# Designing a nanobody against thioredoxin-dependent peroxiredoxin

The target is thioredoxin-dependent peroxiredoxin: MATTNSTKTRELLPIGTQAPDFTLNSTPDQKISLSDFRGRPVVLVFYPADWSPVCGDQVALYNEMHDEFAETNAQVIGISVDGVWCHLAFAKDRNLHFPLLADFEPKGEVSKKYGAYHDDVGESSRSLFVLDAAGVVRWSLLSPDGVNPGAAGILKVLDALSPEQRGSAAAGRAS

The starting nanobody, numbered sequentially along its chain: DVQLQASGGGSVQAGGSLRLSCVASQNIFGSVTTGWYRQVPGSQRERVALIFKGRLYYAGSVEGRFTISRDNAKNSIYLQMNNLKPEDSAVYYCRAAFSNLYWGQGTQVTVSS

Computed backbone of the complex, before any changes:
Amino acid sequence: MATTNSTKTRELLPIGTQAPDFTLNSTPDQKISLSDFRGRPVVLVFYPADWSPVCGDQVALYNEMHDEFAETNAQVIGISVDGVWCHLAFAKDRNLHFPLLADFEPKGEVSKKYGAYHDDVGESSRSLFVLDAAGVVRWSLLSPDGVNPGAAGILKVLDALSPEQRGSAAAGRAS
Amino acid sequence: DVQLQASGGGSVQAGGSLRLSCVASQNIFGSVTTGWYRQVPGSQRERVALIFKGRLYYAGSVEGRFTISRDNAKNSIYLQMNNLKPEDSAVYYCRAAFSNLYWGQGTQVTVSS
Repeated sequence: MATTNSTKTRELLPIGTQAPDFTLNSTPDQKISLSDFRGRPVVLVFYPADWSPVCGDQVALYNEMHDEFAETNAQVIGISVDGVWCHLAFAKDRNLHFPLLADFEPKGEVSKKYGAYHDDVGESSRSLFVLDAAGVVRWSLLSPDGVNPGAAGILKVLDALSPEQRGSAAAGRAS
Repeated sequence: DVQLQASGGGSVQAGGSLRLSCVASQNIFGSVTTGWYRQVPGSQRERVALIFKGRLYYAGSVEGRFTISRDNAKNSIYLQMNNLKPEDSAVYYCRAAFSNLYWGQGTQVTVSS
């Protein structure tokens, strides 16, 4: 009787990969490129949708931990296929300290490049990436449906980065 | 005016245990991110253990050996340190983050072979 079914998902970018650059709207009037953050670690948070309960709990956790991420100079960036006005409303409602980027058109293009896309439902998967200061993937996690992955894995990776990978104080003072 | 008072440090042989305590002058540990950091002279202060919204973080080097806990009735957090190793030697600081970052005075932990 019953076979074990698995949701078809793409494979996340492997550790050691140079993360593909992208430029997405953060507000209706502003765009952010991944390459803008060279010199500091980046935490990419792919998530299915604004306003959903699990996504709300996840972003609230990372928002509350702003100071802990700042201790390693890490930039948190959220990415979903929601439009920029939906992101703007969600970010304002939740008083977020980090940007939400609209992977809206072409739908999920950036999420697909990262392997962070659910083709079956047409949304970004709940996936995390930690990029070092050079934009290299140092860790990734695909969270099961409905599961908030928390922040402990992110902090462990950030705390373990070498000075070069973290973009040490010397890099922050670069001439 | 919030004050954090850390205590419980000392000298112990490898394999031993110590329990650190941090008492706040006000009831601040309830819903804030709080925990323990440590520092060896000449190095950056590192995170050891945190409590945040009912979730726990432990540095990989201490996971399975250290346990953080909170007692809101006593305005205190604790760090139970078991199976101590020489590399755990450091000054340990408690921290609370709510309106500002508040640090306790350090308490020295020395682990000898």

All structures and binding outcomes here were computed, and none was measured in an experiment.

## The CDR2 and CDR3 loops

The first variant, Y58F in the nanobody's CDR2, left predicted binding essentially unchanged. The starting design could not be placed reliably on the target, and removing the tyrosine's hydroxyl did not alter that. The starting sequence remained the running best.

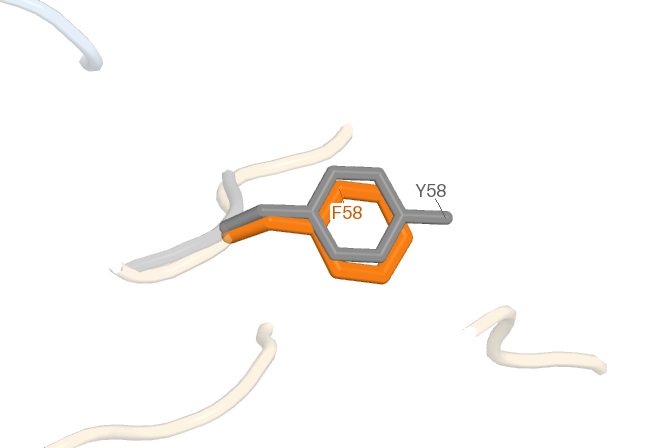
Y58F, with no target residue near enough to draw; close-ups show the old side chain in gray, the new one in orange and target residues in blue. Throughout, dashed lines are the polar contacts of just the one model drawn; the discussion ignores those that don't recur across predictions.

R55F, also in CDR2, gave a better predicted binder and became the running best. The nanobody now had a defined position, with F55 against the target's L61, M65, A151 and A152. That patch is nonpolar and plausibly a poor home for a charged side chain, so removing the arginine may have mattered as much as adding the ring.

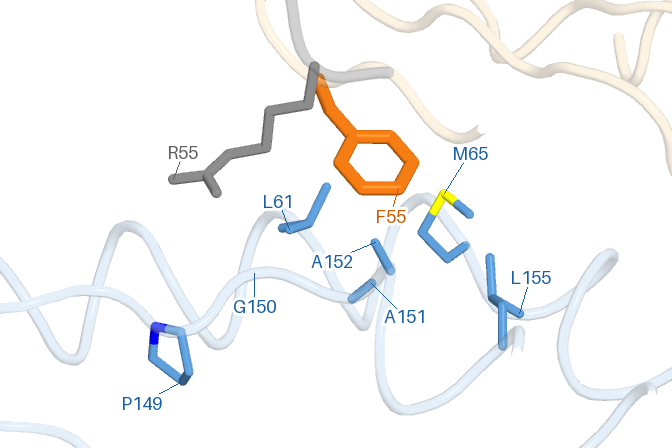
R55F with target residues L61, M65, P149, G150, A151, A152 and L155.

With Y58E/L101I, spanning CDR2 and CDR3, predicted binding improved again, and both replacements were carried forward. Like the tyrosine before it, E58 only grazed the target's K156, while I101 rested against the target's D67 as the leucine had. A glutamate near a lysine could be electrostatically helpful, but the contacts did not explain the gain or show which replacement supplied it.

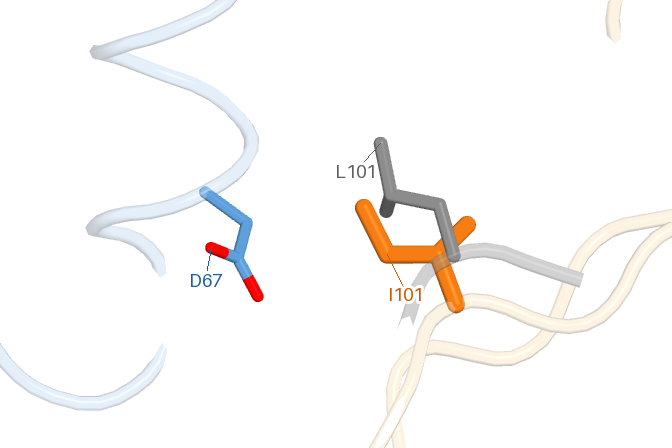
L101I beside the target's D67.

Y57R/R95Q, in the same two loops, was a far poorer predicted binder. In the running best, the nanobody's Y57 lay against the target's A152, L155 and K156 and hydrogen-bonded to D159, while its R95 formed salt bridges with the target's E68 and E71. The variant no longer settled into a reliable pose and was dropped. Either replacement could have been responsible.

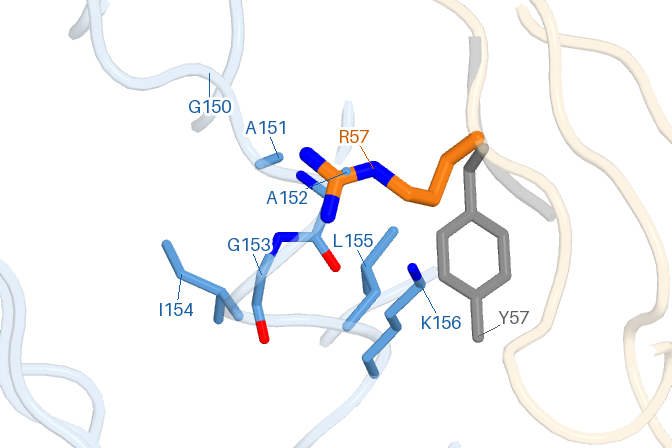
Y57R laid onto the earlier design's pose, with target residues G150 through K156.

R95Q on its own also reduced predicted binding sharply. Glutamine can donate hydrogen bonds, but it is shorter than arginine and has no charge to pair with the target's E68 and E71. The pose again became uncertain, suggesting that those salt bridges helped hold the nanobody in place. R95 stayed.

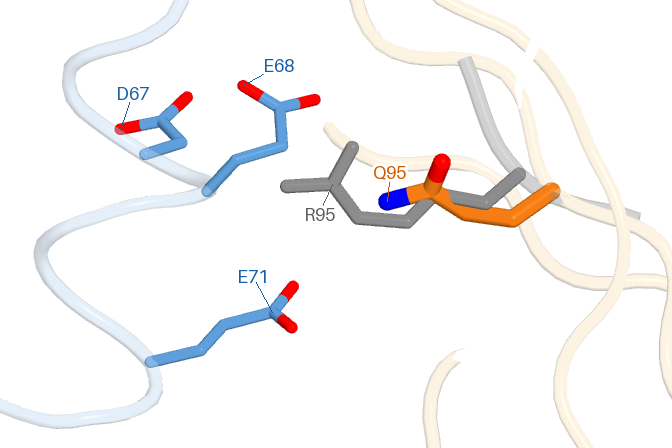
R95Q with the target's D67, E68 and E71.

Y57M was likewise expected to be a much weaker binder, and it was discarded. Methionine offers a nonpolar surface for the target's A152 and L155, but it has neither a flat ring nor a hydroxyl for D159. No dependable pose emerged, so the tyrosine appeared to be an anchor in its own right.

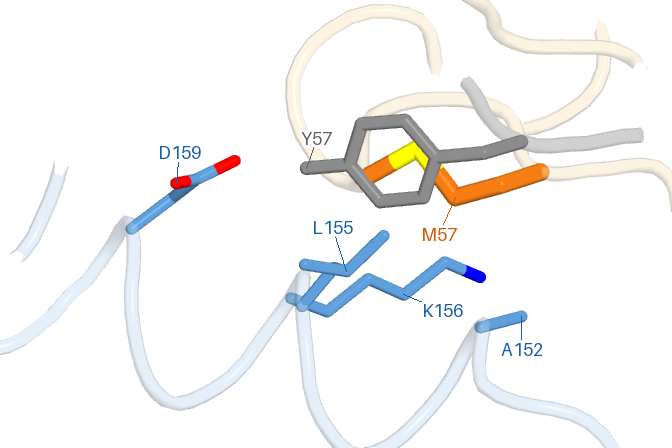
Y57M with the target's A152, L155, K156 and D159.

## CDR1 and CDR3 along the acidic helix

T33S/A97N improved predicted binding and became the running best. In CDR1, T33 had hydrogen-bonded to the target's E64 and leaned on M65 and E68, whereas the smaller S33 hydrogen-bonded to E68. In CDR3, A97 had only brushed the target's E64, D67 and E68, but N97 formed hydrogen bonds with D67 and E68.

Elsewhere, the nanobody's R47 met the target's D159, its F52 met M65, and its K53 gained a salt bridge with E64. Small hydrogen-bond donors seem well suited to this row of carboxylates, though the credit belonged to the pair of replacements together.

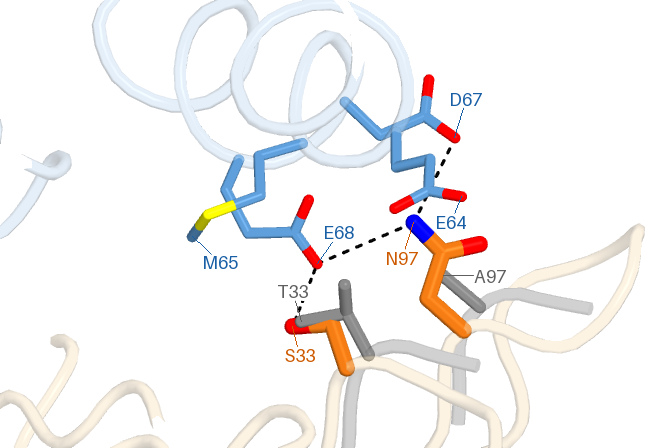
T33S/A97N with the target's E64, M65, D67 and E68.

## Position 56 in CDR2

L56F made no real difference to predicted binding and was not kept. Leucine had only skimmed the target's A152, and the larger ring did the same. This position evidently offered little for extra nonpolar bulk to cover.

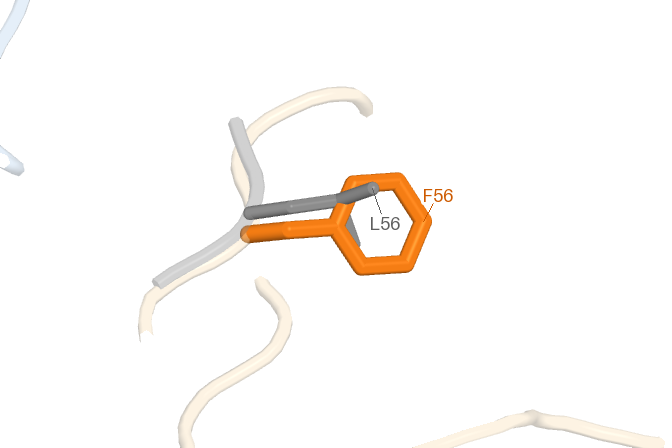
L56F, with no target residue close enough to appear.

L56N was expected to be a stronger binder, and it took over as the running best. The asparagine made no lasting contact with the target, but its neighbor Y57 gained a hydrogen bond to the backbone of the target's L155. The benefit may have been indirect, with a polar residue at this exposed spot letting the loop present its tyrosine better.

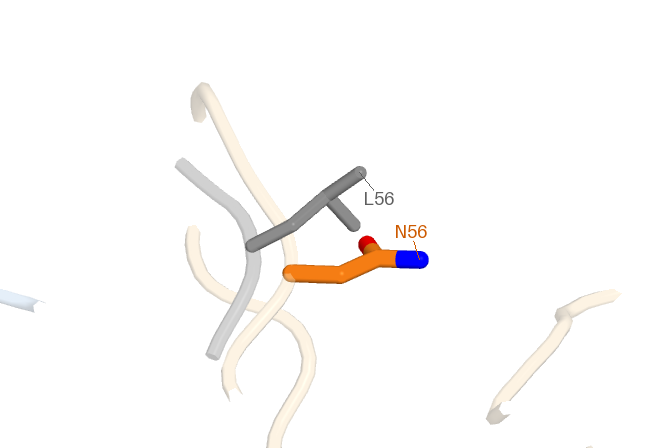
L56N, with no target residue within drawing range.

## Positions 29 and 32 in CDR1

V32I produced a better predicted binder and was carried forward. Valine had made no consistent contact, while isoleucine, one carbon larger, reached the target's E64. The nonpolar stem of a glutamate can serve as a packing surface, which may account for the gain.

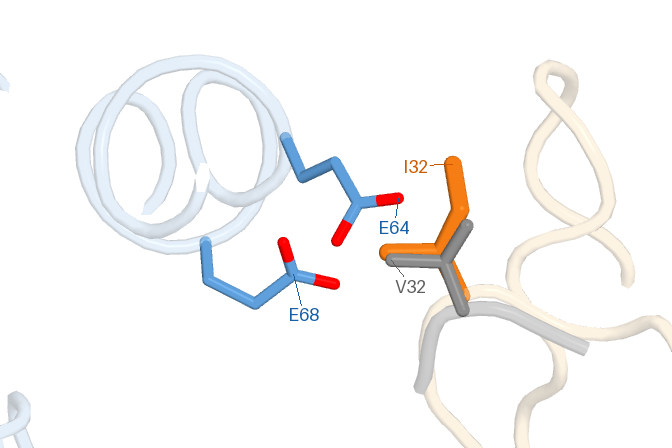
V32I with the target's E64 and E68.

Predicted binding was about the same after F29A/I32V, so the running best stood. Neither phenylalanine nor alanine at nanobody position 29 engaged the target steadily. The restored valine did touch the target's E64 this time, and the nanobody's R95 gained packing against E68. Reaching E64 therefore did not strictly require isoleucine, at least alongside F29A.

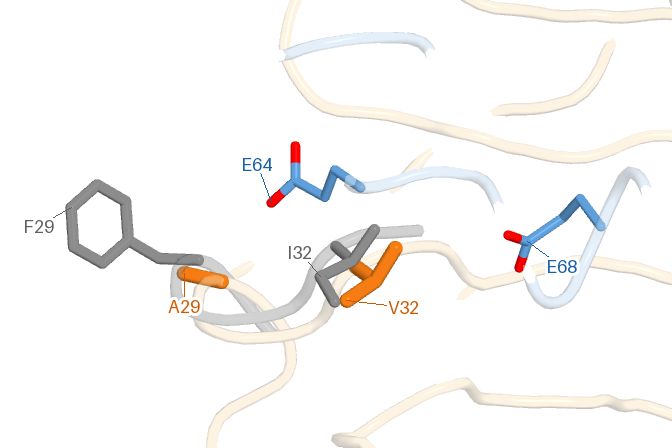
I32V and F29A, with the target's E64 and E68.

## CDR2 and the target's nonpolar patch

Y57I was a much poorer predicted binder and was rejected. Isoleucine made contact with the target's A152 and L155, but the tyrosine's packing against K156 was gone, as were its hydrogen bonds to D159 and the L155 backbone. The nanobody's F52 shifted from the target's E68 and L155 toward L61, and its I32 left E64. As with methionine, nonpolar character alone seemed unable to stand in for a ring tipped with a hydroxyl.

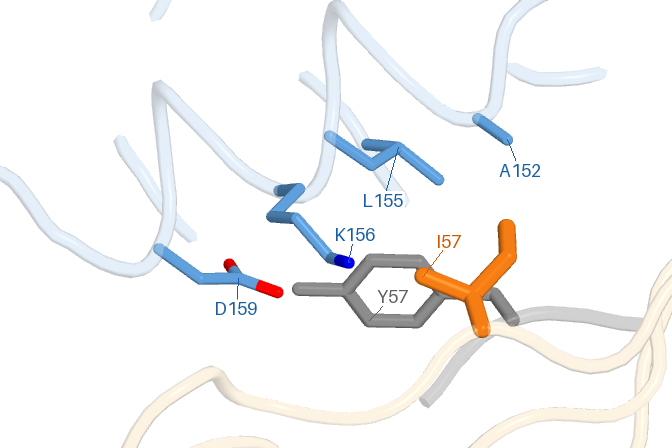
Y57I with the target's A152, L155, K156 and D159.

F55N left predicted binding roughly unchanged and was not adopted. Asparagine gave up the ring's contacts with the target's L61, M65, A151 and A152. However, the nanobody's F52 moved onto A151 and A152, leaving E68, and its K53 came to rest on L61. These neighbors may have compensated by covering much of the same patch, which would explain why the ring was dispensable here.

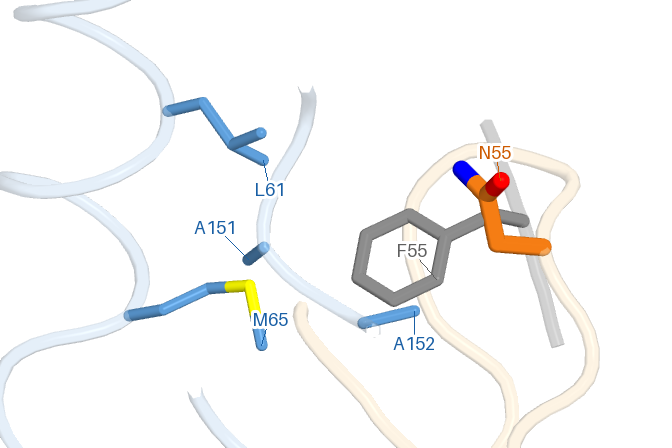
F55N with the target's L61, M65, A151 and A152.

## Around the target's E64, D67 and E68

S33H reduced predicted binding, and serine was retained. Histidine kept the hydrogen bond to the target's E68 and added packing against E64, M65 and E68. The nanobody's Y57 also picked up the target's A152, but its I32 lost E64. The larger side chain may have crowded the helix and displaced its neighbor, a reminder that extra contacts need not mean a better fit.

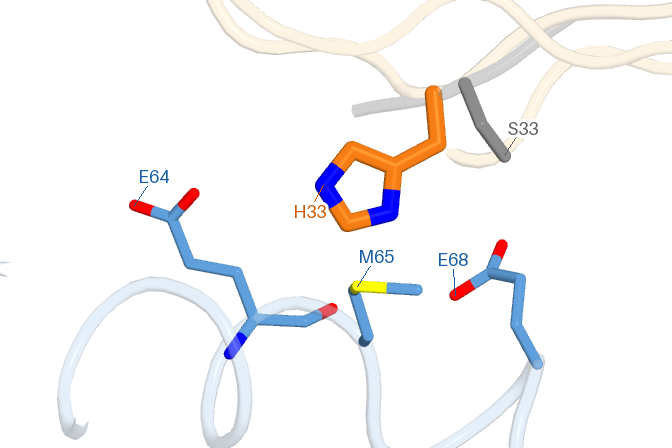
S33H with the target's E64, M65 and E68.

E58R/N97Q was expected to be a far weaker binder and was set aside. R58 stayed at the fringe of the target's K156, now presenting a like charge. The longer Q97 kept a hydrogen bond to the target's D67 but lost the one to E68, and the nanobody's Y57 lost its bond to the L155 backbone. Charge repulsion and a misplaced amide were both plausible causes, and this variant could not separate them.

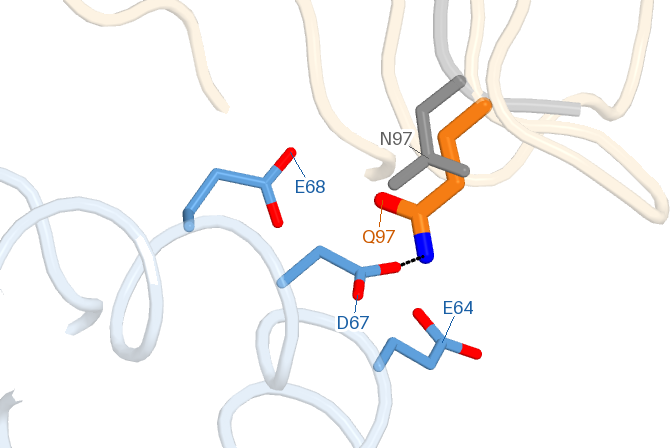
N97Q with the target's E64, D67 and E68.

Predicted binding also fell steeply with F55M/N97Y, which was not kept. Of the target's nonpolar patch, M55 reached only A152, while Y97 merely brushed D67 and made neither of the asparagine's hydrogen bonds. The nanobody's L50 gained the target's E68 and its F52 traded L155 for L61 and E64, but its I32 and I101 lost their contacts. Since F55N had been tolerated, position 97 was the likelier source of trouble, though neither replacement was tested alone.

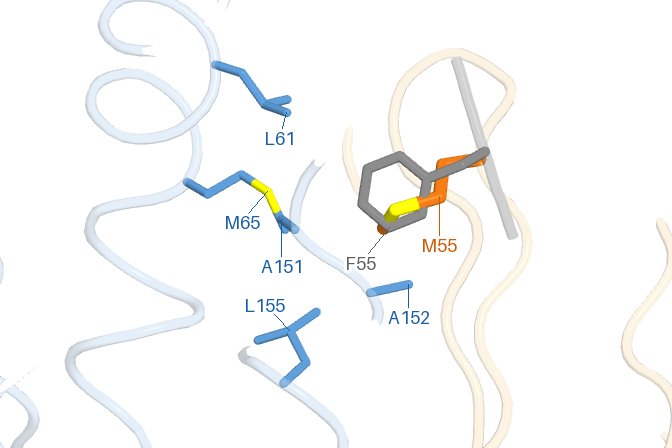
F55M with the target's L61, M65, A151, A152 and L155.

L50P/I101F gave a far poorer predicted binder, leaving the running best as it was. In the nanobody, L50 at the start of CDR2 had only lightly touched the target's E68, and I101 in CDR3 had rested on D67. The variant could not be positioned with confidence. Proline may have distorted the strand leading into CDR2, or phenylalanine may have been too bulky beside D67.

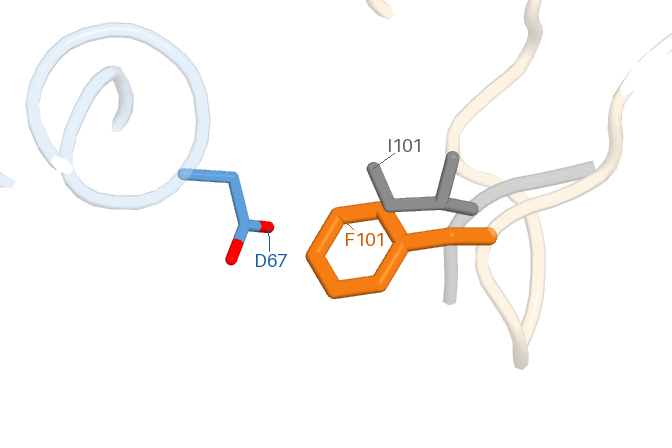
I101F laid onto the earlier design's pose, beside the target's D67.

F55L/N97R was expected to be a weaker binder and was not carried forward. R97 looked well matched, forming salt bridges with the target's D67 and E68 and a hydrogen bond to the E64 backbone. L55, however, made no stable contact, and the nanobody's F52 again left the target's L155 for L61 and E64. The new charge pairs may have come at the cost of CDR2's fit, but the loss could not be assigned to either replacement.

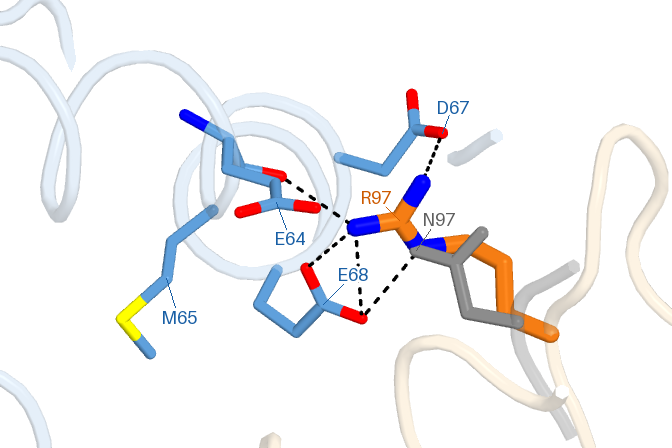
N97R with the target's E64, M65, D67 and E68.

## What the target wants from a binder

The best design overall carried V32I/T33S/R55F/L56N/Y58E/A97N/L101I. It was a far better predicted binder than the starting nanobody, with a confidently modelled interface.

Its sequence: DVQLQASGGGSVQAGGSLRLSCVASQNIFGSISTGWYRQVPGSQRERVALIFKGFNYEAGSVEGRFTISRDNAKNSIYLQMNNLKPEDSAVYYCRANFSNIYWGQGTQVTVSS

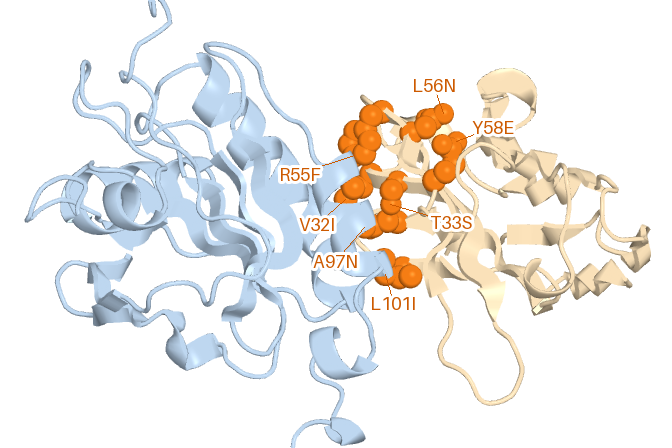
The final complex, with the target in pale blue, the nanobody in pale orange and side chains that differ from the start as orange spheres.

The predictions most clearly favor two nanobody anchors. Position 57 wants tyrosine, with its ring against the target's L155 and K156 and hydrogen bonds to D159 and the L155 backbone. Position 95 wants arginine, paired with the target's E68 and E71. The framework supported these in the model, although it was never varied: the nanobody's Y37 hydrogen-bonded to the target's E71, its R47 paired with E71 and D159, and its E63 paired with K156.

Along the target's acidic helix, the predictions favor compact donors at nanobody positions 33 and 97, with serine and asparagine adopted together, flanked by isoleucines at 32 and 101 against the target's E64 and D67. The target's nonpolar patch appears to want cover, supplied by the nanobody's F52 and F55, although asparagine was tolerated at 55. At the nanobody's edge, N56 was preferred to leucine, and E58 was part of an improved pair.

The predictions argue against replacing the nanobody's Y57 or R95, putting arginine at 55, or enlarging 33 to histidine. Larger residues at 97, arginine at 58, proline at 50 and phenylalanine at 101 also call for caution, though each appeared only in a double replacement.